User: The target is the AlpA family phage regulatory protein from Comamonas.

Target sequence: MEATWRLQAVVIRLPELLRTLGISRSTVYLKINPGSKYYDRKFPKPIKLGNKAVGWLLHDVVSYVNELKKGY

Starting nanobody, numbered sequentially: QVQLVESGGGLVQAGGSLRLSCAASGATSRITIMTWFRQAPGKEREFVAAVLWGSGLTTYLPSVKGRFTISRDNAKNTVYLQMSSLKPEDTAVYYCGGYAADPDRSGVLRWYWGQGTQVTVSS

This is the structural model for those sequences.
Amino acid sequence: MEATWRLQAVVIRLPELLRTLGISRSTVYLKINPGSKYYDRKFPKPIKLGNKAVGWLLHDVVSYVNELKKGY
Amino acid sequence: QVQLVESGGGLVQAGGSLRLSCAASGATSRITIMTWFRQAPGKEREFVAAVLWGSGLTTYLPSVKGRFTISRDNAKNTVYLQMSSLKPEDTAVYYCGGYAADPDRSGVLRWYWGQGTQVTVSS
């Protein structure tokens, strides 16, 4: 990710991630787990926001969804 | 199920402004993200801006941030791209995209696209 995107970072939390992608909570955990047969190496990586809190950079999520358009 | 119609393209001088509109109709209740892309001749489509439908959060291609603004009008199911300080390199066909429910596959989202509107910026 380019430094400009990070300096202007907008972060979303899991509920909004699920709504935006149209996937379940369990699907997210399968996609981010390298040991899963559903592992998706391109899936946006979560970032730490503080004590036990995680989120996703909006740009990473949008970039991921944009790459899905190539399959149509 | 979702139809997208862009409008507002045209010819404008460098430094000028233009406002693109994208009207969404059909099964719009499941739209999760609206996006503008552009494609210049001989180049791949390039992301320009997106707005998350629920939260209203936006993100932009760095080269247009500060010059372009994506916004929405909930009452009209319409998304806008306000373009200012236009440059010849902004010349492209601008496409509106929506990520929304696929009527043929329950629980699946897919992209819907408009036909595009031409923006030409002359020096």
């Amino acid at each position: 990710m380019e430094a400009t995107w990070r300096l202007q970072a907008v972060v979303i939390r899991l509920p909004e991630l699920l709504r935006t992608l149209g996937i379940s909570r369990s699907t997210v955990y399968l996609k981010i787990n390298p040991g899963s047969k559903y592992y998706d190496r391109k899936f946006p990586k979560p970032i730490k926001l503080g004590n036990k809190a995680v989120g996703w950079l909006l740009h990473d999520v949008v970039s991921y969804v944009n790459e899905l358009k190539k399959g149509y | 199920q979702v139809q997208l119609v862009e409008s507002g393209g045209g010819l404008v001088q460098a430094g000028g402004s233009l406002r693109l509109s994208c009207a969404a109709s059909g099964a719009t209740s499941r739209i999760t993200i609206m996006t503008w892309f552009r494609q210049a001749p001989g180049k791949e489509r390039e992301f320009v801006a997106a707005v998350l439908w629920g939260s209203g959060l936006t993100t932009y291609l760095p080269s247009v941030k500060g010059r372009f603004t994506i916004s929405r009008d909930n009452a009209k199911n319409t998304v806008y791209l306000q373009m200012s300080s236009l440059k010849p390199e902004d010349t492209a066909v601008y496409y509106c995209g929506g990520y929304a429910a696929d009527p043929d596959r329950s629980g699946v989202l897919r992209w819907y696209w408009g036909q595009g509107t031409q923006v030409t910026v002359s020096s």

Model: All structures and effects on binding here are computed estimates, untested by experiment.

User: The first trial mutates the nanobody with Thr32→Trp, Ala50→Leu and Leu52→His. Thr32 hydrogen-bonds to target Thr20's backbone, Ala50 touches target Val62, and Leu52 rests against target Glu16 and Leu58. Is the interaction likely to be reinforced?

Model: No, it is predicted to be badly undermined, with no reliable binding pose. Larger side chains at three existing contacts may crowd the interface.

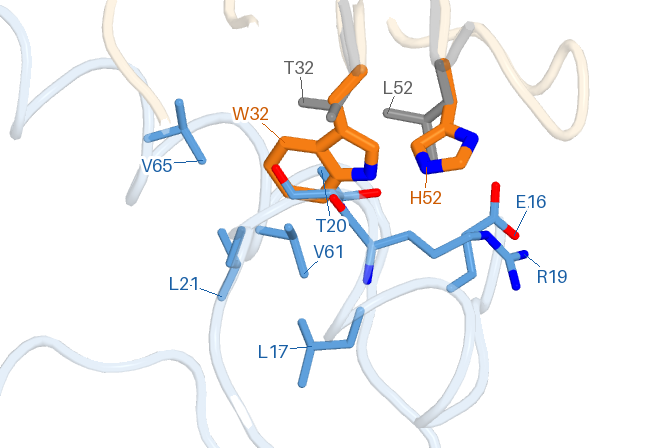
Thr32→Trp and Leu52→His overlaid on the starting pose near target Glu16 and Thr20, with old side chains gray, new ones orange and target residues blue. These views use one predicted model apiece and draw its polar contacts as dashes; a bond that most other predictions lack is treated as absent in the text.

User: Leu57 touches target Val10, Trp111 packs against target Val65 and Lys69, and Arg30 has no steady partner. If Arg30→Ser, Leu57→Arg and Trp111→Lys were the only differences from the reference, our best design so far, would binding remain the same?

Model: Yes, predicted binding is about the same. Arg57 adds a salt bridge to target Glu16, while Lys111 loses tryptophan's packing and its hydrogen bond to the Val65 backbone. These may offset each other.

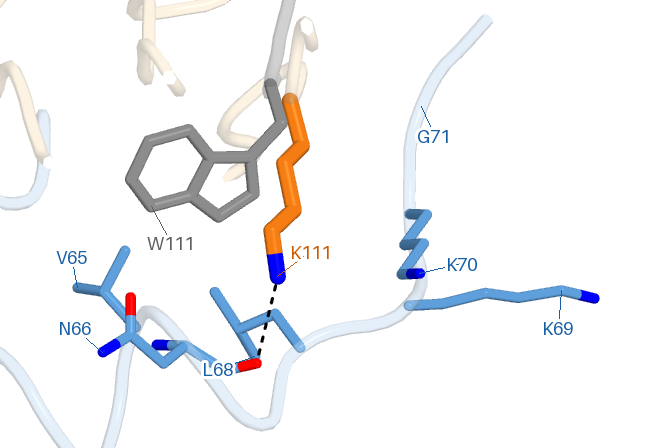
Trp111→Lys near target Val65, Asn66 and Lys69.

User: Is Leu57→Pro, Arg110→Tyr and Trp111→Lys an improvement? Leu57 and Trp111 have those same contacts, and Arg110 has no steady one.

Model: No, it is modeled as on par. Pro57 only grazes the target, Tyr110 meets target Gly71, and Lys111 hydrogen-bonds to target Asn66's backbone. The tryptophan appears replaceable.

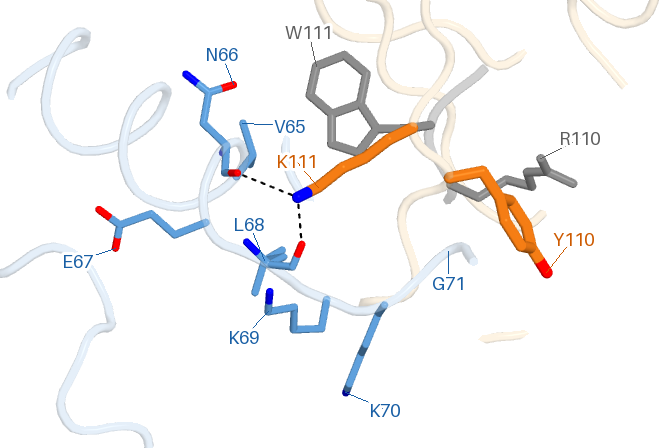
Trp111→Lys and Arg110→Tyr near target Asn66 and Gly71.

User: Give a verdict on Thr32→Val, Gly54→Arg and Arg110→Thr: tighter, looser or the same? Only Thr32 has a steady partner, target Thr20.

Model: Much looser in the prediction, with no dependable pose. Valine resembles threonine but lacks its hydroxyl, so a lost hydrogen bond is one possible cause.

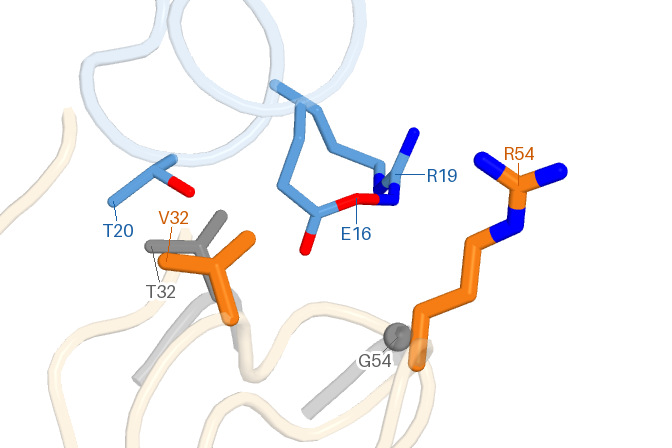
Thr32→Val and Gly54→Arg near target Arg19 and Thr20.

User: Thr59 touches target Leu58 and Val62, Leu109 touches target Leu21 and Gly22, and Trp111 lies against target Val65 and Lys69. Are Thr59→Ile, Leu109→Ser and Trp111→Ser likely to reinforce binding?

Model: No, predicted binding is left much as is. Ile59 packs against target Leu58 and His59. The serines give up packing, but Ser111 keeps the hydrogen bond to target Val65 and the nanobody's Tyr99 gains one to target Leu21, perhaps compensating.

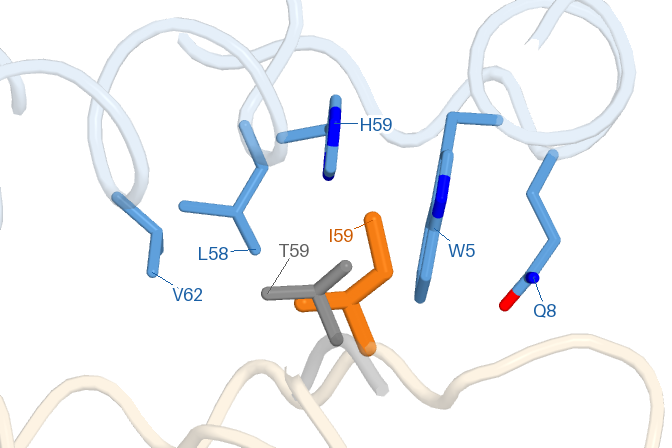
Thr59→Ile near target Leu58, His59 and Val62.

User: Leu57 contacts target Val10, while Tyr99 and Trp111 both contact target Val65. Would binding remain the same with Leu57→Arg, Tyr99→Asn and Trp111→Lys?

Model: No, it is predicted to increase, and this becomes the reference. Arg57 hydrogen-bonds to target Val11's backbone and pairs with target Glu16. Lys111 pairs with target Glu67, Asn99 still touches Val65, and framework Phe37 and Phe47 reach target Leu68.

Complementary charges plausibly help, but Arg57 and Lys111 give no gain alongside Arg30→Ser. The smaller residue at 99 may let them settle differently, though no variant isolates it.

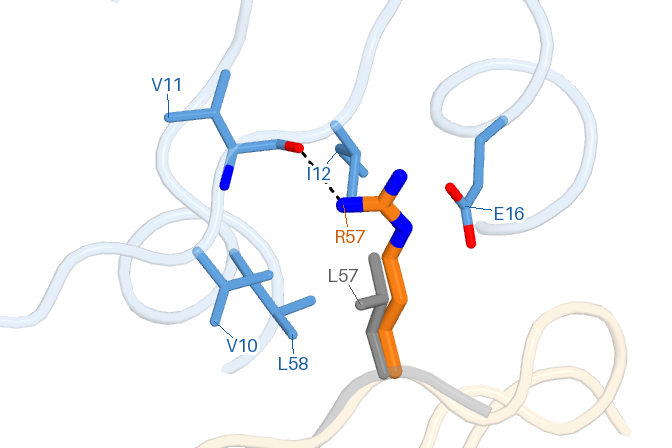
Leu57→Arg near target Val10, Val11 and Glu16.

User: Is Ile33→Leu, Leu52→Arg and Thr59→Leu an improvement? Ile33 touches target Thr20 and Val65, Leu52 touches target Ile12, Glu16 and Leu58, and Thr59 also touches Leu58.

Model: No, it is a large predicted step backward, without a convincing pose. Despite the nearby glutamate, position 52 faces largely nonpolar surface that may suit arginine poorly.

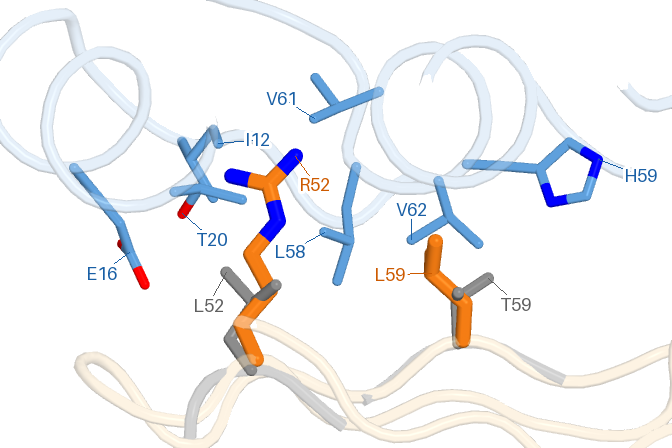
Leu52→Arg and Thr59→Leu overlaid on the reference pose near target Ile12, Glu16 and Leu58.

User: What is the verdict on Ile33→Val, Asn99→Asp and Gly107→Ile? Ile33 and Asn99 touch target Val65, and Gly107 forms a backbone-to-backbone hydrogen bond with target Gly22.

Model: Far looser, by prediction, and the pose is uncertain. Valine may leave a gap, aspartate puts charge beside a nonpolar residue, and isoleucine restricts the loop's backbone. Any could contribute.

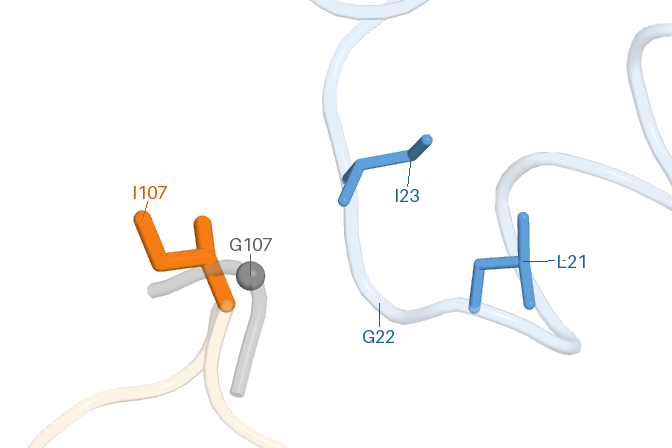
Gly107→Ile overlaid on the reference pose near target Leu21, Gly22 and Ile23.

User: Ser55 hydrogen-bonds to target Glu16, Thr58 brushes target Val10 and Leu58, and Gly107 bonds to target Gly22. Are Ser55→Asp, Thr58→Tyr and Gly107→Ala likely to reinforce the interaction?

Model: No, they likely undermine it severely. Asp55 puts negative charge beside Glu16, and Arg57's salt bridge disappears. Tyr58 still makes only marginal contact, while Ala107 keeps the backbone bond and touches target Ile23. Repulsion is the most plausible explanation.

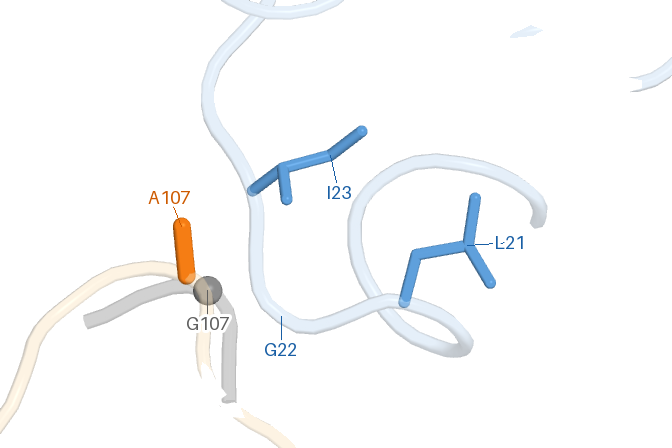
Gly107→Ala near target Gly22 and Ile23.

User: Leu52 and Ser55 both meet target Glu16, and Gly107 meets target Gly22. Would binding remain the same with Leu52→Tyr, Ser55→Asn and Gly107→Glu?

Model: No, it is expected to fall sharply, and no clear pose emerges. All three side chains grow, perhaps beyond the available room.

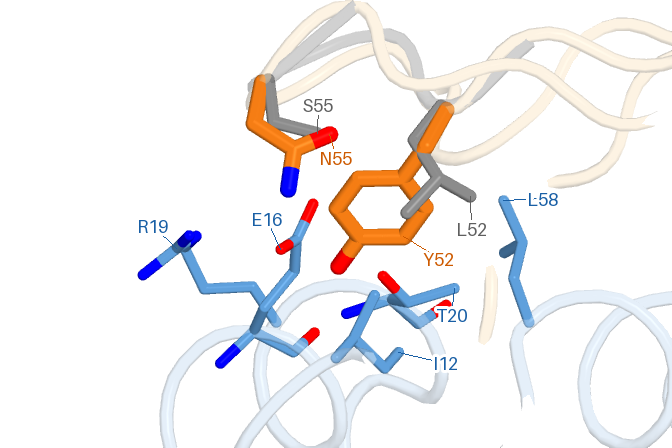
Leu52→Tyr and Ser55→Asn overlaid on the reference pose near target Glu16 and Arg19.

User: Is Thr32→Tyr, Ser106→Thr and Leu109→Trp an improvement? Thr32 bonds to target Thr20, Ser106 has no steady partner, and Leu109 touches target Leu21 and Val65.

Model: No, it is a predicted step backward. Tyr32 packs against target Thr20 and Gly22, Thr106 reaches target Thr27, and Trp109 keeps leucine's partners. However, the hydrogen bonds from positions 32 and 107 to the target's backbone vanish, and the added packing apparently cannot replace them.

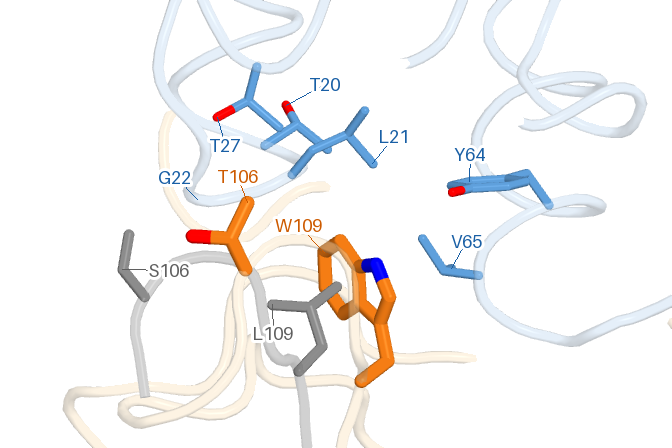
Leu109→Trp and Ser106→Thr near target Leu21, Thr27 and Val65.

User: Give a verdict on Ile33→Arg, Leu52→Arg and Thr58→Asp. Ile33 touches target Thr20 and Val65, Leu52 touches target Ile12, Glu16 and Leu58, and Thr58 makes only glancing contact.

Model: Predicted binding is much looser, with no trustworthy pose. Burying charges where two hydrophobic side chains sat is probably costly.

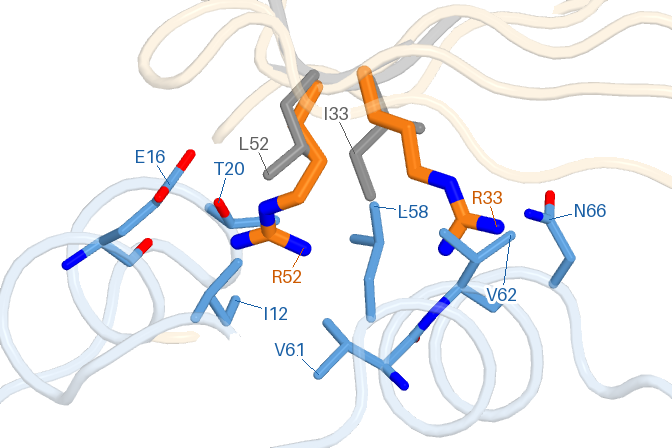
Leu52→Arg and Ile33→Arg overlaid on the reference pose near target Ile12, Thr20 and Leu58.

User: Thr32 bonds to target Thr20, Thr59 touches target Leu58, and Asn99 touches target Val65. Are Thr32→Gln, Thr59→Tyr and Asn99→Thr likely to reinforce binding?

Model: No, it is likely much weakened, and the model finds no firm pose. Glutamine may be too long to reproduce threonine's hydrogen bond, and tyrosine too bulky at 59.

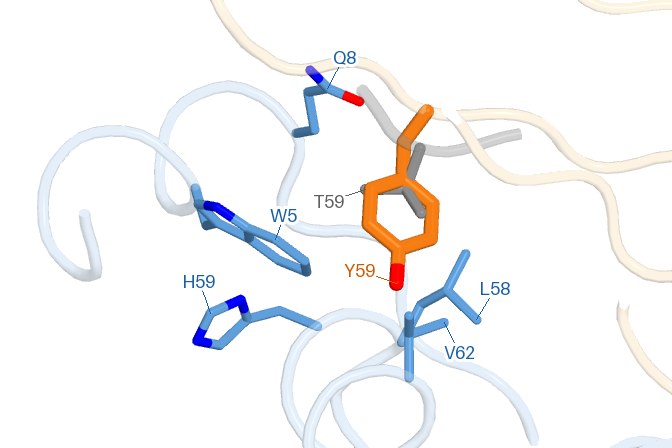
Thr59→Tyr near target Leu58, His59 and Val62.

User: Would binding remain the same with Leu52→Val, Asn99→Gly and Lys111→Ser? Leu52 and Asn99 pack against target Leu58 and Val65, respectively, and Lys111 pairs with target Glu67.

Model: No, predicted binding drops steeply, leaving the pose unresolved. Shortening all three side chains probably sacrifices packing along with the salt bridge.

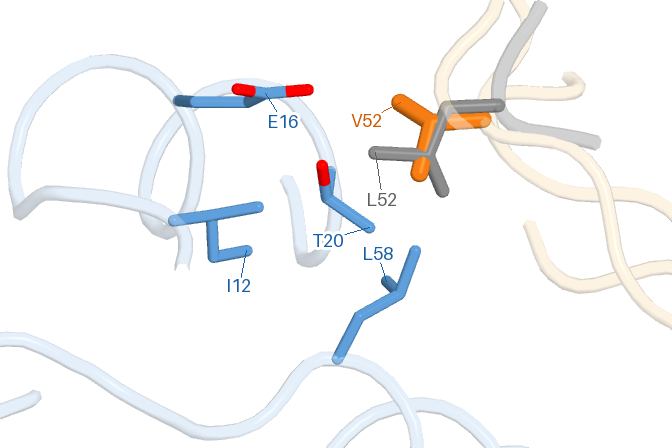
Leu52→Val near target Ile12, Glu16 and Leu58.

User: Is Thr35→Val, Ser55→Leu and Leu109→Val an improvement? Thr35 grazes target Asn66, Ser55 bonds to target Glu16, and Leu109 touches target Leu21 and Val65.

Model: No, it is modeled as a major step backward, with no reliable pose. Leucine cannot replace serine's hydrogen bond, which may matter more than trimming 109, where serine is tolerated earlier.

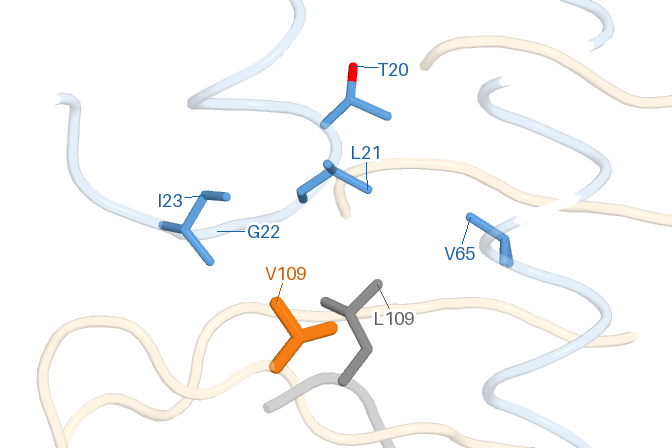
Leu109→Val near target Leu21 and Val65.

User: What is the verdict on Thr35→Ser, Leu52→Met and Gly107→Ile? The old residues graze target Asn66, pack against target Ile12, Glu16 and Leu58, and bond to target Gly22, respectively.

Model: Far looser in the model. Ser35 still only skims Asn66, Met52 trades Ile12 for target Thr20, and Ile107 has no steady contact. The lost backbone bond is a likely contributor.

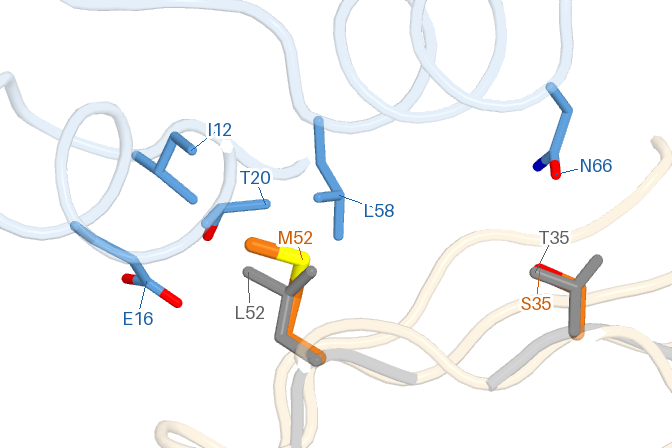
Leu52→Met and Thr35→Ser near target Glu16, Thr20 and Asn66.

User: Thr35 grazes target Asn66, while Gly54 and Asp104 have no steady partners. Are Thr35→Asn, Gly54→Arg and Asp104→Asn likely to reinforce binding?

Model: Yes, it is likely reinforced, and this becomes the reference. Asn35 and Asn99 both now hydrogen-bond to Asn66, whose amide can donate and accept such bonds. Arg54 packs against target Arg19 despite their like charges, and Asn104 has no steady contact. The new hydrogen bonds plausibly help, although the mutations' contributions cannot be separated.

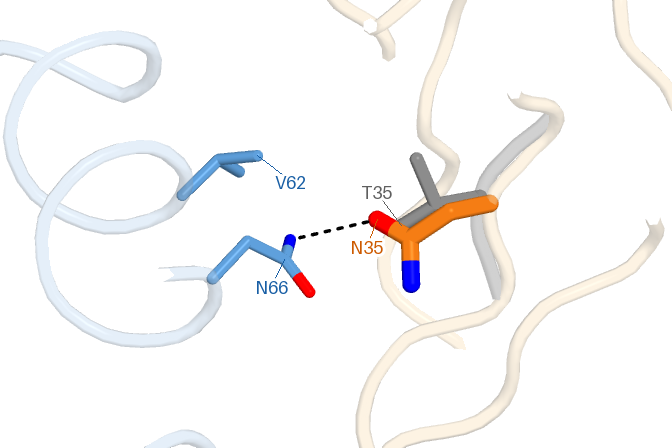
Thr35→Asn near target Val62 and Asn66.

User: Arg54 lies against target Arg19, Ser55 bonds to target Glu16, and Asn99 touches target Val65 and bonds to target Asn66. Would binding remain the same with Arg54→Asp, Ser55→Tyr and Asn99→Met?

Model: No, it is predicted to decrease greatly. Asp54 forms a salt bridge with Arg19, but Tyr55 and Met99 offer only packing in place of hydrogen bonds. Arg57 loses its bond to target Val11, and Phe37 and Phe47 lose target Leu68. These losses seem to outweigh the new charge pair.

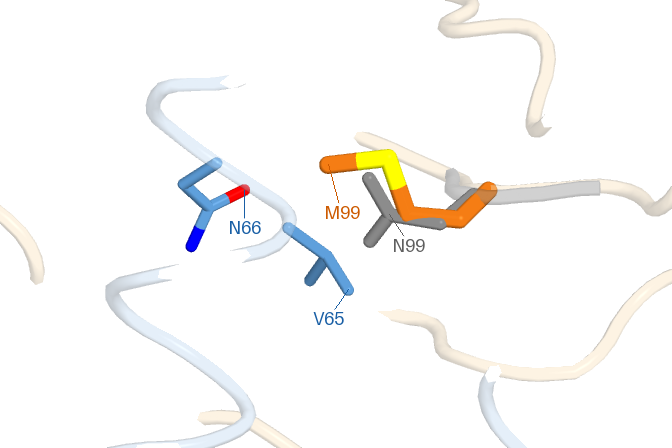
Asn99→Met near target Val65 and Asn66.

User: Which design is best overall, and what does this target want?

Model: The best carries Leu57→Arg, Tyr99→Asn and Trp111→Lys, followed by Thr35→Asn, Gly54→Arg and Asp104→Asn. It is predicted to bind far better than the start, with a confidently modeled interface.

Its sequence is: QVQLVESGGGLVQAGGSLRLSCAASGATSRITIMNWFRQAPGKEREFVAAVLWRSGRTTYLPSVKGRFTISRDNAKNTVYLQMSSLKPEDTAVYYCGGNAADPNRSGVLRKYWGQGTQVTVSS

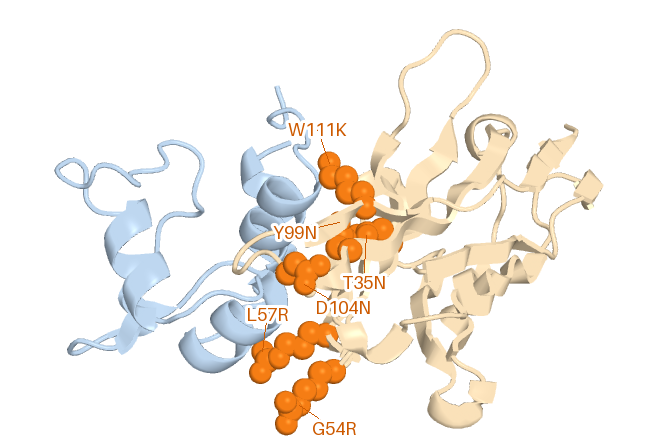
The final complex, with the target pale blue, the nanobody pale orange and side chains that differ from the start as orange spheres.

The predictions favor positive charge at nanobody positions 57 and 111, facing target Glu16 and Glu67, together with asparagines at 35 and 99, facing target Asn66. They also favor keeping small hydroxyl side chains at 32 and 55, for target Thr20 and Glu16, and glycine at 107, beside target Gly22.

Nonpolar packing comes from Ile33 and Leu109 against target Val65, Leu52 against target Leu58, and framework Phe37 and Phe47 against target Leu68. Framework Glu44 also pairs with target Lys69.

The predictions argue against negative charge beside target Glu16, replacing Ile33 or Leu52, and trading hydrogen bonds for bulk. Because every trial combines mutations, these preferences for individual positions remain inferences.